The target is a bacterial shikimate kinase.

Target sequence: MKSNITLIGMPGAGKSTVGIILAKNMTFGYIDTDILIQINQQKSLQQIIDESDHWNLRHIEEKEILKLNIQKQVIATGGSVPYSQKAMALLHDISQIVFLKVSIEELKRRIHNYETRGIAKAPGQTFMELFEERQKLYEKYAEITIECDALNQDEIAESIQKKLNLNQ

Starting minibinder: QSMREQMHETVNKLIKKLGGKELGKLLALYKRFIASQDPAEKEDILRKAQEVLRLVNAGDPSYRDVLASI

The two are predicted to dock like this:
């Protein structure tokens, strides 16, 4: 049985907050890959993009994920993680992959400063274009999908737990 | 053990002990620790997180005041 849980989804989907609640509920540890990147690079995600580009951030993210040797963790991932086939293959091997699905309308309400949040996107790419591109990737890799719009963060964590039990 | 490792350990111990609203504050604190480029600020945040853990383990509700002060 896979011993970890990986949360994927758009920036603003609540991966960090839902992840920490889920970790408490399951008595699991909590790992946030965006935090690991910022620790190891000693820079914010936006600084990494500004000093290089979004492809470099994705490459760094891939490397950090490939180093993971863990069990009984909730893994909150960055929104660009599904661009790496290698990272997703490792995450699939070690965890159940859960997609936190949030509508574009709800994401727009949550994210007013997405240009400064270290979102790895192509220059000139709109948020709608990014959303559509990434939704295909999240759906491709998701083993469990949670429709989040009508749920608060506690309800989302509970829904994940219910679906994890059904998949066992 | 580095400050990063100590903070990670402290956060994971606190996750098991804090309620939902307090977990949000803990997450914000962890993100501030990570984003800070000031070693003195990192040390202060780590010390306060460790104090919160000590107070929680002692059953002392004043941990809420320390958590709010960060």
């Amino acid at each position: 049985m896979k011993s970890n849980i990986t949360l994927i989804g758009m920036p603003g989907a609540g991966k960090s907050t839902v992840g920490i609640i889920l970790a408490k509920n399951m008595t699991f540890g909590y790992i946030d890959t965006d935090i690991l990147i910022q620790i190891n690079q000693q820079k914010s995600l936006q600084q990494i993009i500004d000093e290089s580009d979004h492809w470099n951030l994705r490459h760094i993210e891939e490397k950090e994920i490939l180093k993971l040797n863990i069990q009984k963790q909730v893994i909150a991932t960055g929104g660009s993680v599904p661009y790496s086939q290698k990272a997703m293959a490792l995450l699939h091997d070690i965890s159940q992959i859960v997609f936190l699905k949030v509508s574009i309308e709800e994401l727009k309400r949550r994210i007013h400063n997405y240009e400064t949040r270290g979102i790895a996107k192509a220059p000139g790419q709109t948020f709608m274009e990014l959303f559509e591109e990434r939704q295909k990737l999240y759906e491709k890799y998701a083993e469990i999908t949670i429709e989040c719009d009508a749920l608060n963060q506690d309800e989302i964590a509970e829904s994940i737990q219910k679906k994890l039990n059904l998949n066992q | 053990q580095s400050m990063r490792e100590q903070m990670h350990e402290t956060v994971n111990k606190l996750i098991k002990k804090l309620g939902g609203k307090e977990l949000g504050k803990l997450l914000a604190l962890y993100k501030r620790f990570i984003a800070s480029q000031d070693p003195a600020e990192k040390e202060d945040i780590l010390r306060k997180a460790q104090e919160v853990l000590r107070l929680v383990n002692a059953g002392d509700p004043s941990y809420r005041d320390v958590l709010a002060s960060i």

All structures here were computed rather than measured, so every effect on binding is a prediction.

## Variant 1: Ile15Gln

Ile15, on the binder's first helix, lay against target Ile20, Ala23, Lys24 and Tyr30. Relative to the starting design, our first template, Ile15Gln weakened the predicted association. The variant could not be placed reliably on the target, but a polar amide probably suits this largely nonpolar patch poorly. Ile15 stayed.

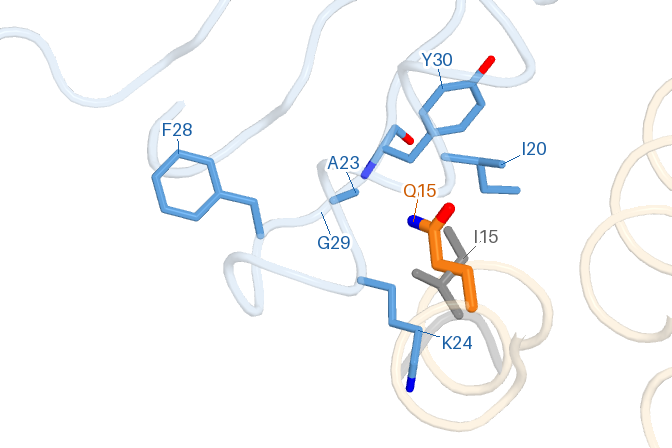
Ile15Gln laid onto the template's pose, with the old side chain gray, the new one orange, and target residues, including Ile20, Ala23, Lys24 and Tyr30, blue. These views use one predicted model apiece and draw its polar contacts as dashes; the text follows the consensus of the predictions, so the two can differ.

## Variant 2: Tyr30Arg

The binder's own Tyr30, on its second helix, rested on target Ile35. With Tyr30Arg, the binder was expected to bind far less avidly than the template, which was kept. No dependable pose emerged, though a charged group is plausibly a poor replacement for a ring beside isoleucine.

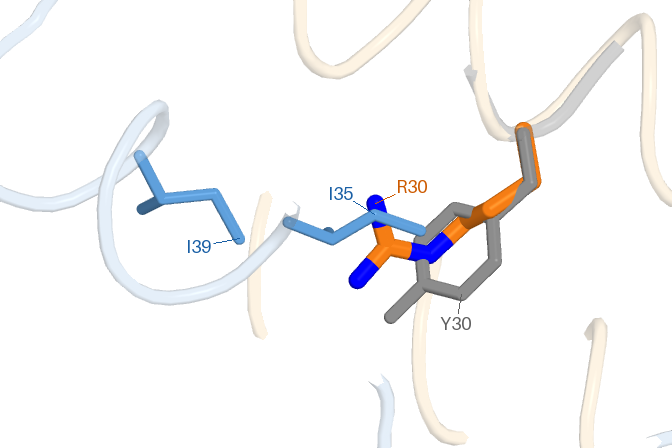
Tyr30Arg laid onto the template's pose, beside target Ile35 and Ile39.

## Variant 3: Ile34Ala

Ile34Ala shortened a second-helix side chain that touched target Ile35, Gln38 and Ile39. Predicted binding improved greatly, and this variant became the template.

Alanine still reached target Ile35 and Ile39. Binder Phe33 now met target Ile39 and binder Leu27 met target Tyr30, although binder Ile15 lost target Ala23. The isoleucine had probably been too bulky, keeping its neighbours from settling onto the target.

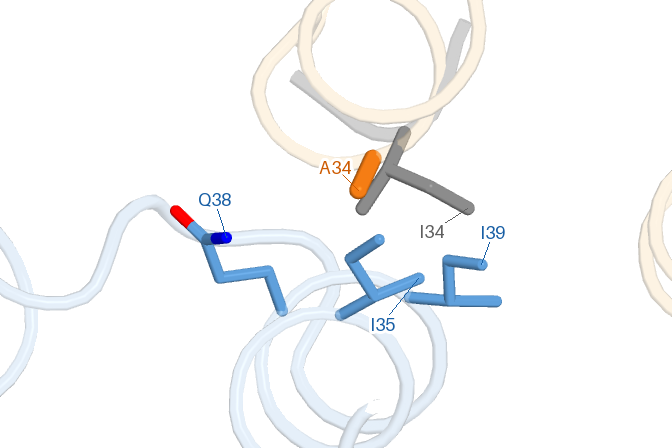
Ile34Ala opposite target Ile35, Gln38 and Ile39.

## Variant 4: Tyr30Phe

Tyr30Phe removed only the hydroxyl from the binder ring lying on target Ile35. Modelled binding was diminished, so tyrosine stayed. Phenylalanine kept the contact with target Ile35, which leaves the loss unexplained: the hydroxyl seems to matter despite having no evident partner.

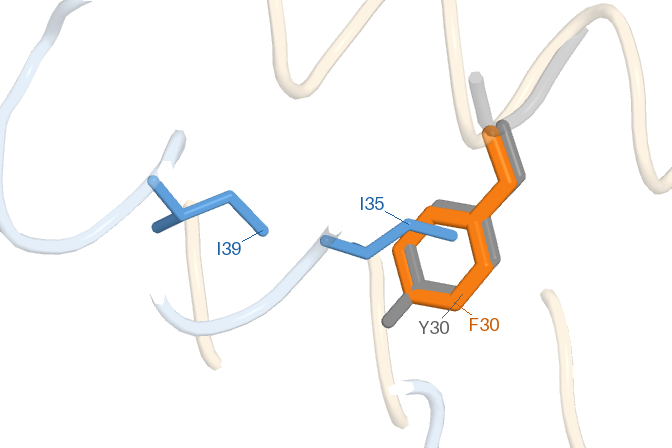
Tyr30Phe beside target Ile35 and Ile39.

## Variant 5: Arg4Met and Ala34Met

Binder Arg4 lay along target Ile39 and hydrogen-bonded to target Asn40, while binder Ala34 sat against target Ile35 and Ile39. With methionine at both positions, the variant was predicted to be a much worse binder than the template and was dropped. It had no convincing pose. Renewed crowding at position 34 would fit, but the two substitutions were not separated.

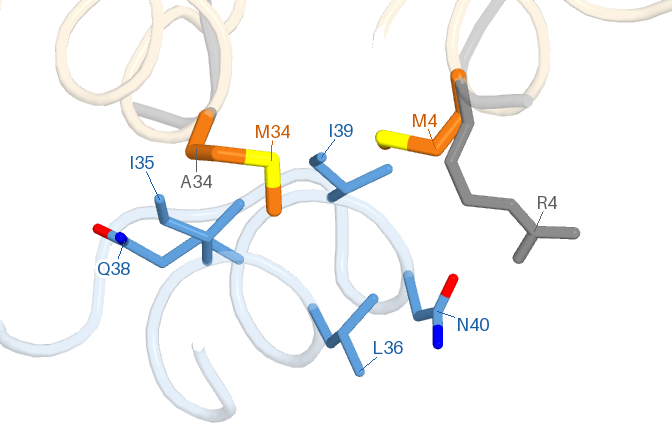
Arg4Met and Ala34Met laid onto the template's pose, near target Ile35, Ile39 and Asn40.

## Variant 6: Ile15Tyr

Ile15Tyr put a large ring where the binder met target Ile20, Lys24 and Tyr30. Against the template, the prediction came out far worse, and isoleucine was retained.

The tyrosine traded target Tyr30 for Ala23 and hydrogen-bonded to the backbone of target Phe28. However, binder Leu23 lost target Ile21 and Lys24, and binder Arg4 lost its bond to target Asn40. Accommodating the ring apparently displaced other parts of the binder.

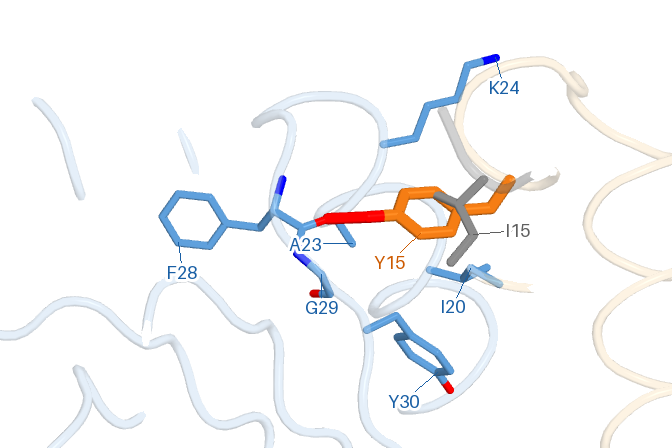
Ile15Tyr among target Ile20, Ala23, Lys24, Phe28 and Tyr30.

## Variant 7: Leu27Phe

Binder Leu27, on the second helix, nestled among target Ser16, Thr17, Ile20 and Tyr30. Leu27Phe sharply weakened the computed association and was not kept. The ring exchanged target Thr17 for Ile35, while binder Leu23 shifted from target Ile21 and Lys24 to Ile20. This suggests too little room for an aromatic side chain.

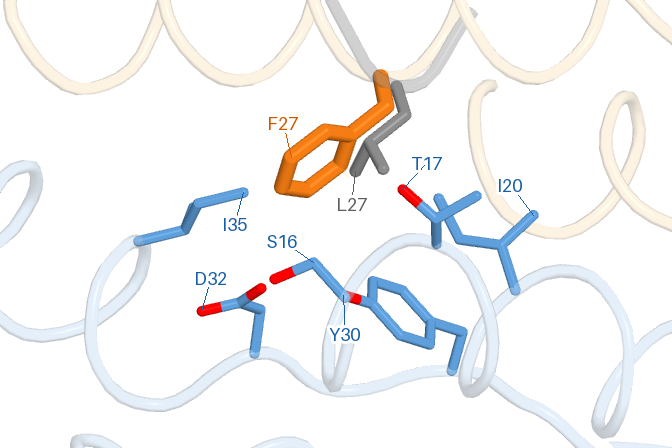
Leu27Phe among target Ser16, Thr17, Ile20, Tyr30 and Ile35.

## Variant 8: Leu26Ile and Arg32Lys

Binder Leu26 only grazed target Ile20, and binder Arg32 had no consistent partner. With Leu26Ile and Arg32Lys, the binder was expected to bind about as avidly as the template, which stood. Ile26 made fuller contact with target Ile20, and Lys32 remained unengaged. Both substitutions were probably too conservative and peripheral to matter.

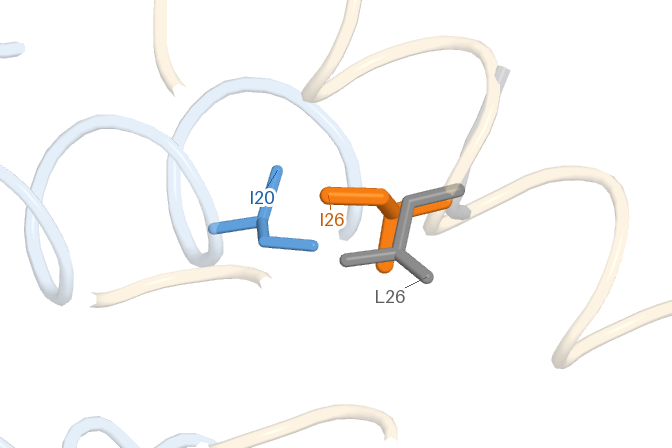
Leu26Ile beside target Ile20.

## Variant 9: Lys16Glu

Lys16Glu reversed the charge of a first-helix residue that brushed target Lys24 and Thr27. Predicted binding held steady, and the template was unchanged. The glutamate hydrogen-bonded to target Lys24 through its own backbone, so side-chain charge appears to count for little here.

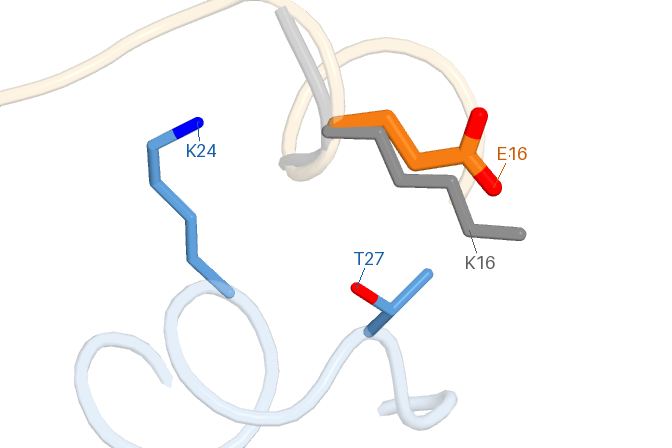
Lys16Glu near target Lys24 and Thr27.

## Variant 10: Leu27Val and Lys31Ser

Here two binder side chains were shortened: Leu27, which touched target Ser16, Thr17, Ile20 and Tyr30, and Lys31, which leaned on target Ile35. Modelled binding was greatly diminished, and the pair was discarded.

Val27 retained only target Ser16 and Ile20, and Ser31 scarcely reached target Ile35. The lost packing probably outweighed gains by binder Leu26 on target Ile20 and binder Gln37 on target Gln47, though neither substitution can be blamed alone.

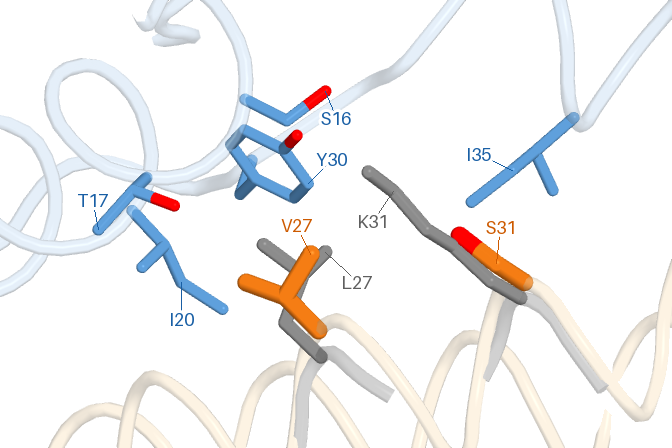
Leu27Val and Lys31Ser with target Ser16, Thr17, Ile20, Tyr30 and Ile35.

## Variant 11: Asn12Phe and Gln37His

Binder Asn12 hydrogen-bonded to the backbone of target Tyr30, in a strand, and Gln37, in a binder loop, bonded to target Gln47. The Asn12Phe and Gln37His variant was a much worse predicted binder than the template and was set aside. Phe12 lay on target Gly29, while His37 only skimmed target Gln42 and Gln47. Losing either hydrogen bond, or both, could account for the drop.

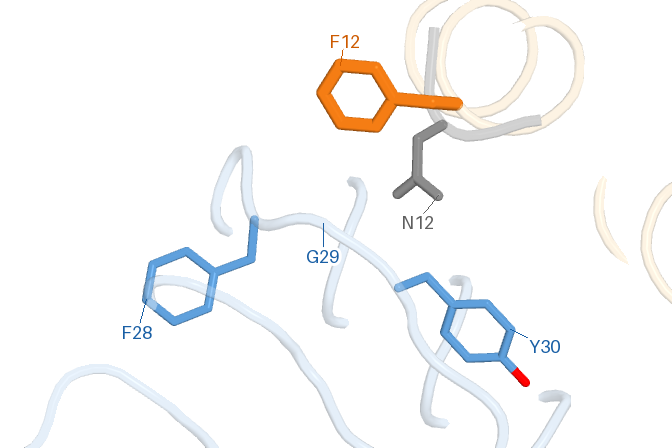
Asn12Phe beside target Phe28, Gly29 and Tyr30.

## Variant 12: Lys16Gln and Gly20Ser

Binder Lys16 lightly touched target Lys24 and Thr27, and binder Gly20 made no lasting contact. Compared with the template, Lys16Gln with Gly20Ser came out better in the prediction, and the pair was carried forward as the new template.

Gln16 hydrogen-bonded to the backbone of target Ala23 and rested on target Thr27, while Ser20 grazed target Lys24 and Asp154. Binder Leu23 gained target Ile20, and new hydrogen bonds linked the binder's Ile15 backbone to target Lys24 and binder Gln37 to the target's Gln42 backbone. These additions may explain the gain, but neither substitution was tested alone.

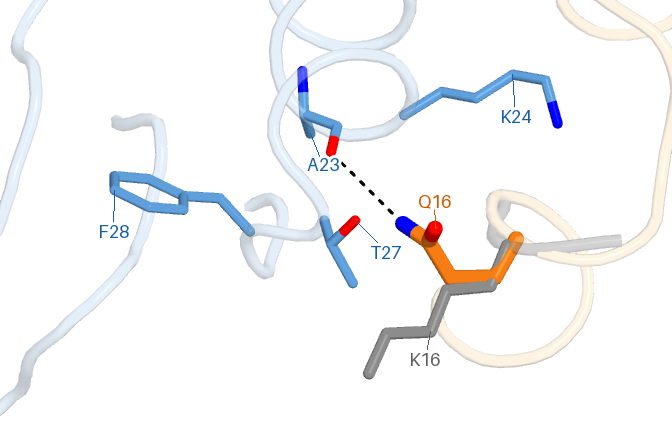
Lys16Gln with target Ala23, Lys24, Thr27 and Phe28.

## Variant 13: Arg4Gly and Gly24Val

Binder Arg4 engaged target Ile39 and Asn40, whereas binder Gly24 had no regular partner. Together, Arg4Gly and Gly24Val left the predicted association essentially unaltered, and the template stood.

Gly4 hardly reached target Ile39, but Val24 found target Thr17. Elsewhere, some packing shifted, and binder Ile15 and Gln16 lost their hydrogen bonds. Either gains offset losses or the arginine contributed little.

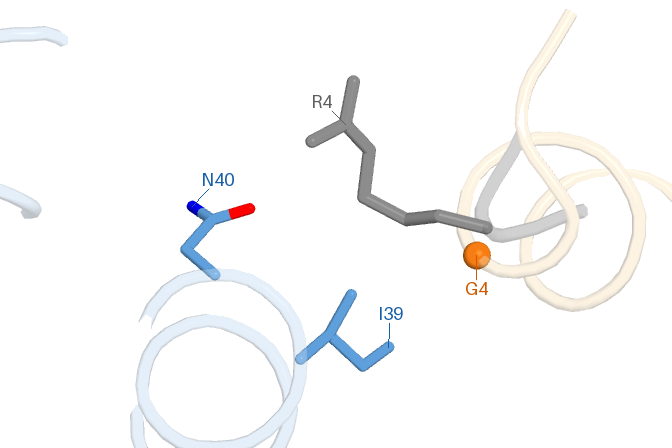
Arg4Gly near target Ile39 and Asn40.

## Variant 14: Tyr30Val and Lys31Gln

Tyr30Val and Lys31Gln replaced two binder residues that both covered target Ile35. Computed binding worsened markedly, and neither was kept. Val30 still touched that isoleucine, but Gln31 only brushed it and target Ser16, and binder Gln37 lost its bond to the target's Gln42 backbone. Thinner coverage of target Ile35 is a plausible joint cause.

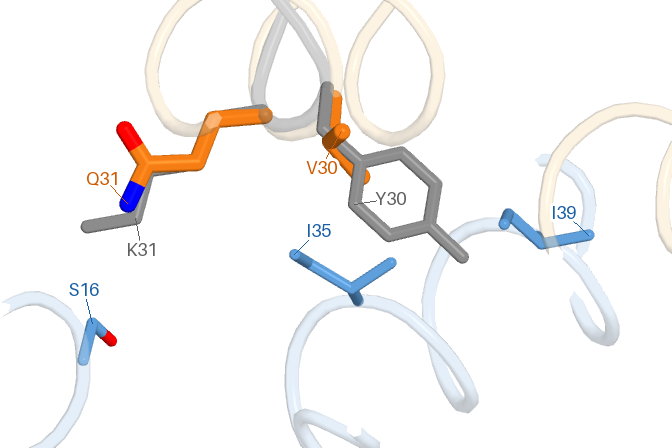
Tyr30Val and Lys31Gln with target Ser16, Ile35 and Ile39.

## Variant 15: Leu27Gln

Leu27Gln placed an amide where the template's leucine touched target Ser16, Thr17 and Tyr30. Predicted binding was diminished, so leucine remained. Glutamine contacted target Ser16 and Ile20 and hydrogen-bonded to target Thr17, but it left target Tyr30, and binder Lys31 came off target Ile35. The polar bond apparently did not repay the lost nonpolar packing.

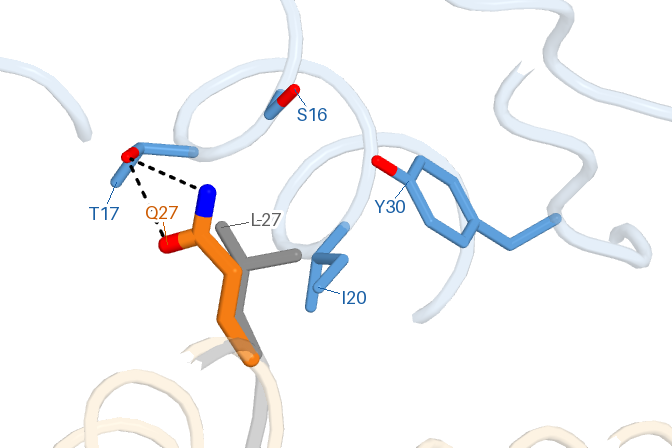
Leu27Gln among target Ser16, Thr17, Ile20 and Tyr30.

## Variant 16: Arg4Lys

Arg4Lys conserved the charge of the binder residue that lay on target Ile39 and bonded to target Asn40. The variant was predicted to be about as good a binder as the template and was not adopted. Lysine reproduced both interactions, which probably explains the tolerance, although binder Gln37 lost its bond to the target's Gln42 backbone.

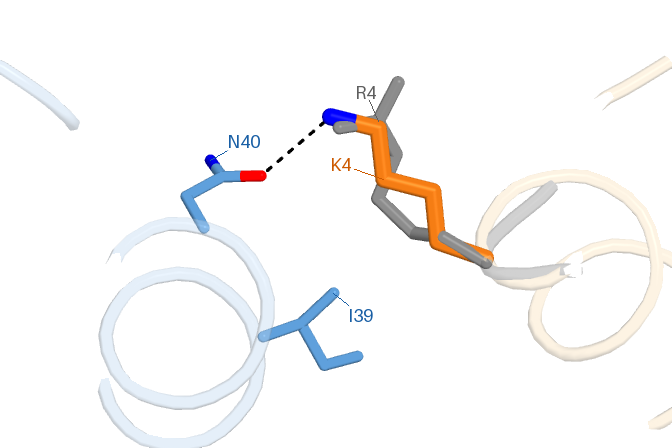
Arg4Lys beside target Ile39 and Asn40.

## Variant 17: Leu23Val and Phe33Ile

Binder Leu23 spanned target Ile20, Ile21 and Lys24, and binder Phe33 touched target Ile39. Set against the template, Leu23Val with Phe33Ile fared far worse in the model and was dropped. Val23 kept only target Ile20, and Ile33 made no stable contact. Both smaller, beta-branched side chains seem to have lacked reach, though their separate costs are unknown.

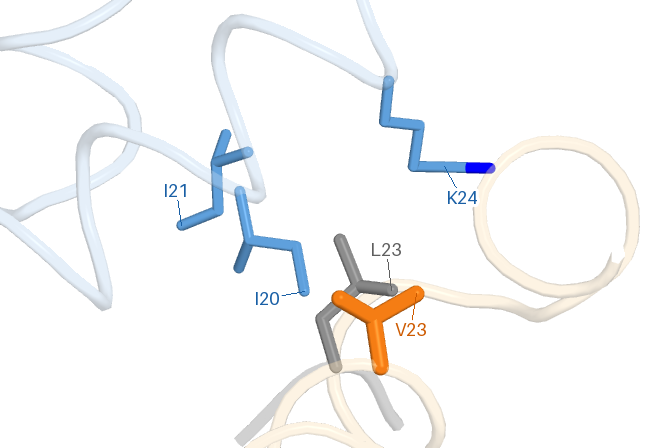
Leu23Val opposite target Ile20, Ile21 and Lys24.

## Variant 18: Tyr30Leu and Ala34Ser

Binder Tyr30 and Ala34 shared target Ile35, with the alanine also touching target Ile39. Carrying Tyr30Leu and Ala34Ser, the binder was expected to bind less avidly than the template, which was retained. Those contacts persisted, and Ser34 added a hydrogen bond to target Gln38, so the contacts do not explain the decline. Losing tyrosine may have contributed, as with Tyr30Phe.

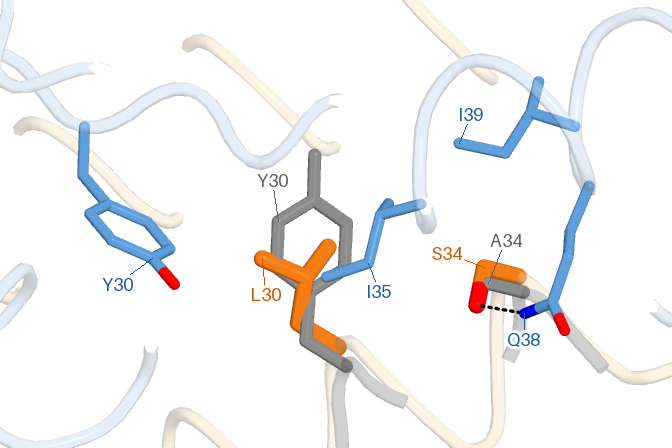
Tyr30Leu and Ala34Ser with target Tyr30, Ile35, Gln38 and Ile39.

## The final design and what the target wants

The best design was variant 12, carrying Lys16Gln, Gly20Ser and Ile34Ala. It was predicted to bind far better than the start, with a confidently modelled interface.

Final sequence: QSMREQMHETVNKLIQKLGSKELGKLLALYKRFAASQDPAEKEDILRKAQEVLRLVNAGDPSYRDVLASI

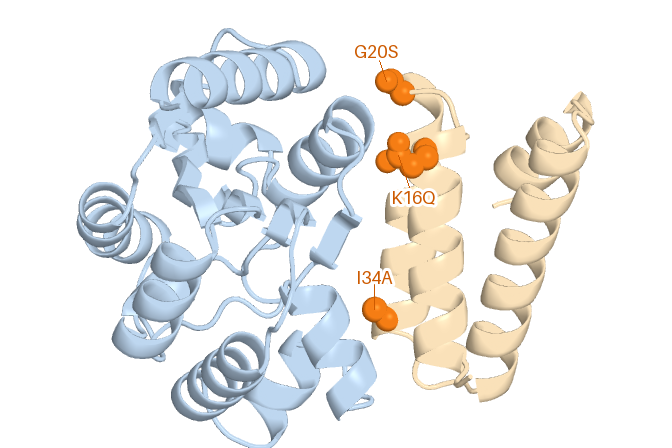
The final complex, with the target pale blue, the binder pale orange, and side chains that differ from the start as orange spheres.

The predictions favor closely fitted aliphatic side chains at binder Ile15, Leu23 and Leu27, against the target helix from Ser16 to Lys24 and the neighbouring target Tyr30. Over target Ile35 and Ile39, they favor a small alanine at binder position 34, surrounded by binder Tyr30, Lys31 and Phe33.

Around this core, the models favor hydrogen-bonding amides at binder positions 12, 16 and 37, along with Ser20, although that support, like the support for Leu23, Lys31 and Phe33, comes from paired substitutions. Binder positions 4, 26 and 32 appear more tolerant. The changes to avoid in the binder are aromatic or polar residues at 15 and 27, bulk at 34, replacement of Tyr30, and probably shortening of Leu23 or Leu27. A new hydrogen bond should not be expected to make up for disturbed packing.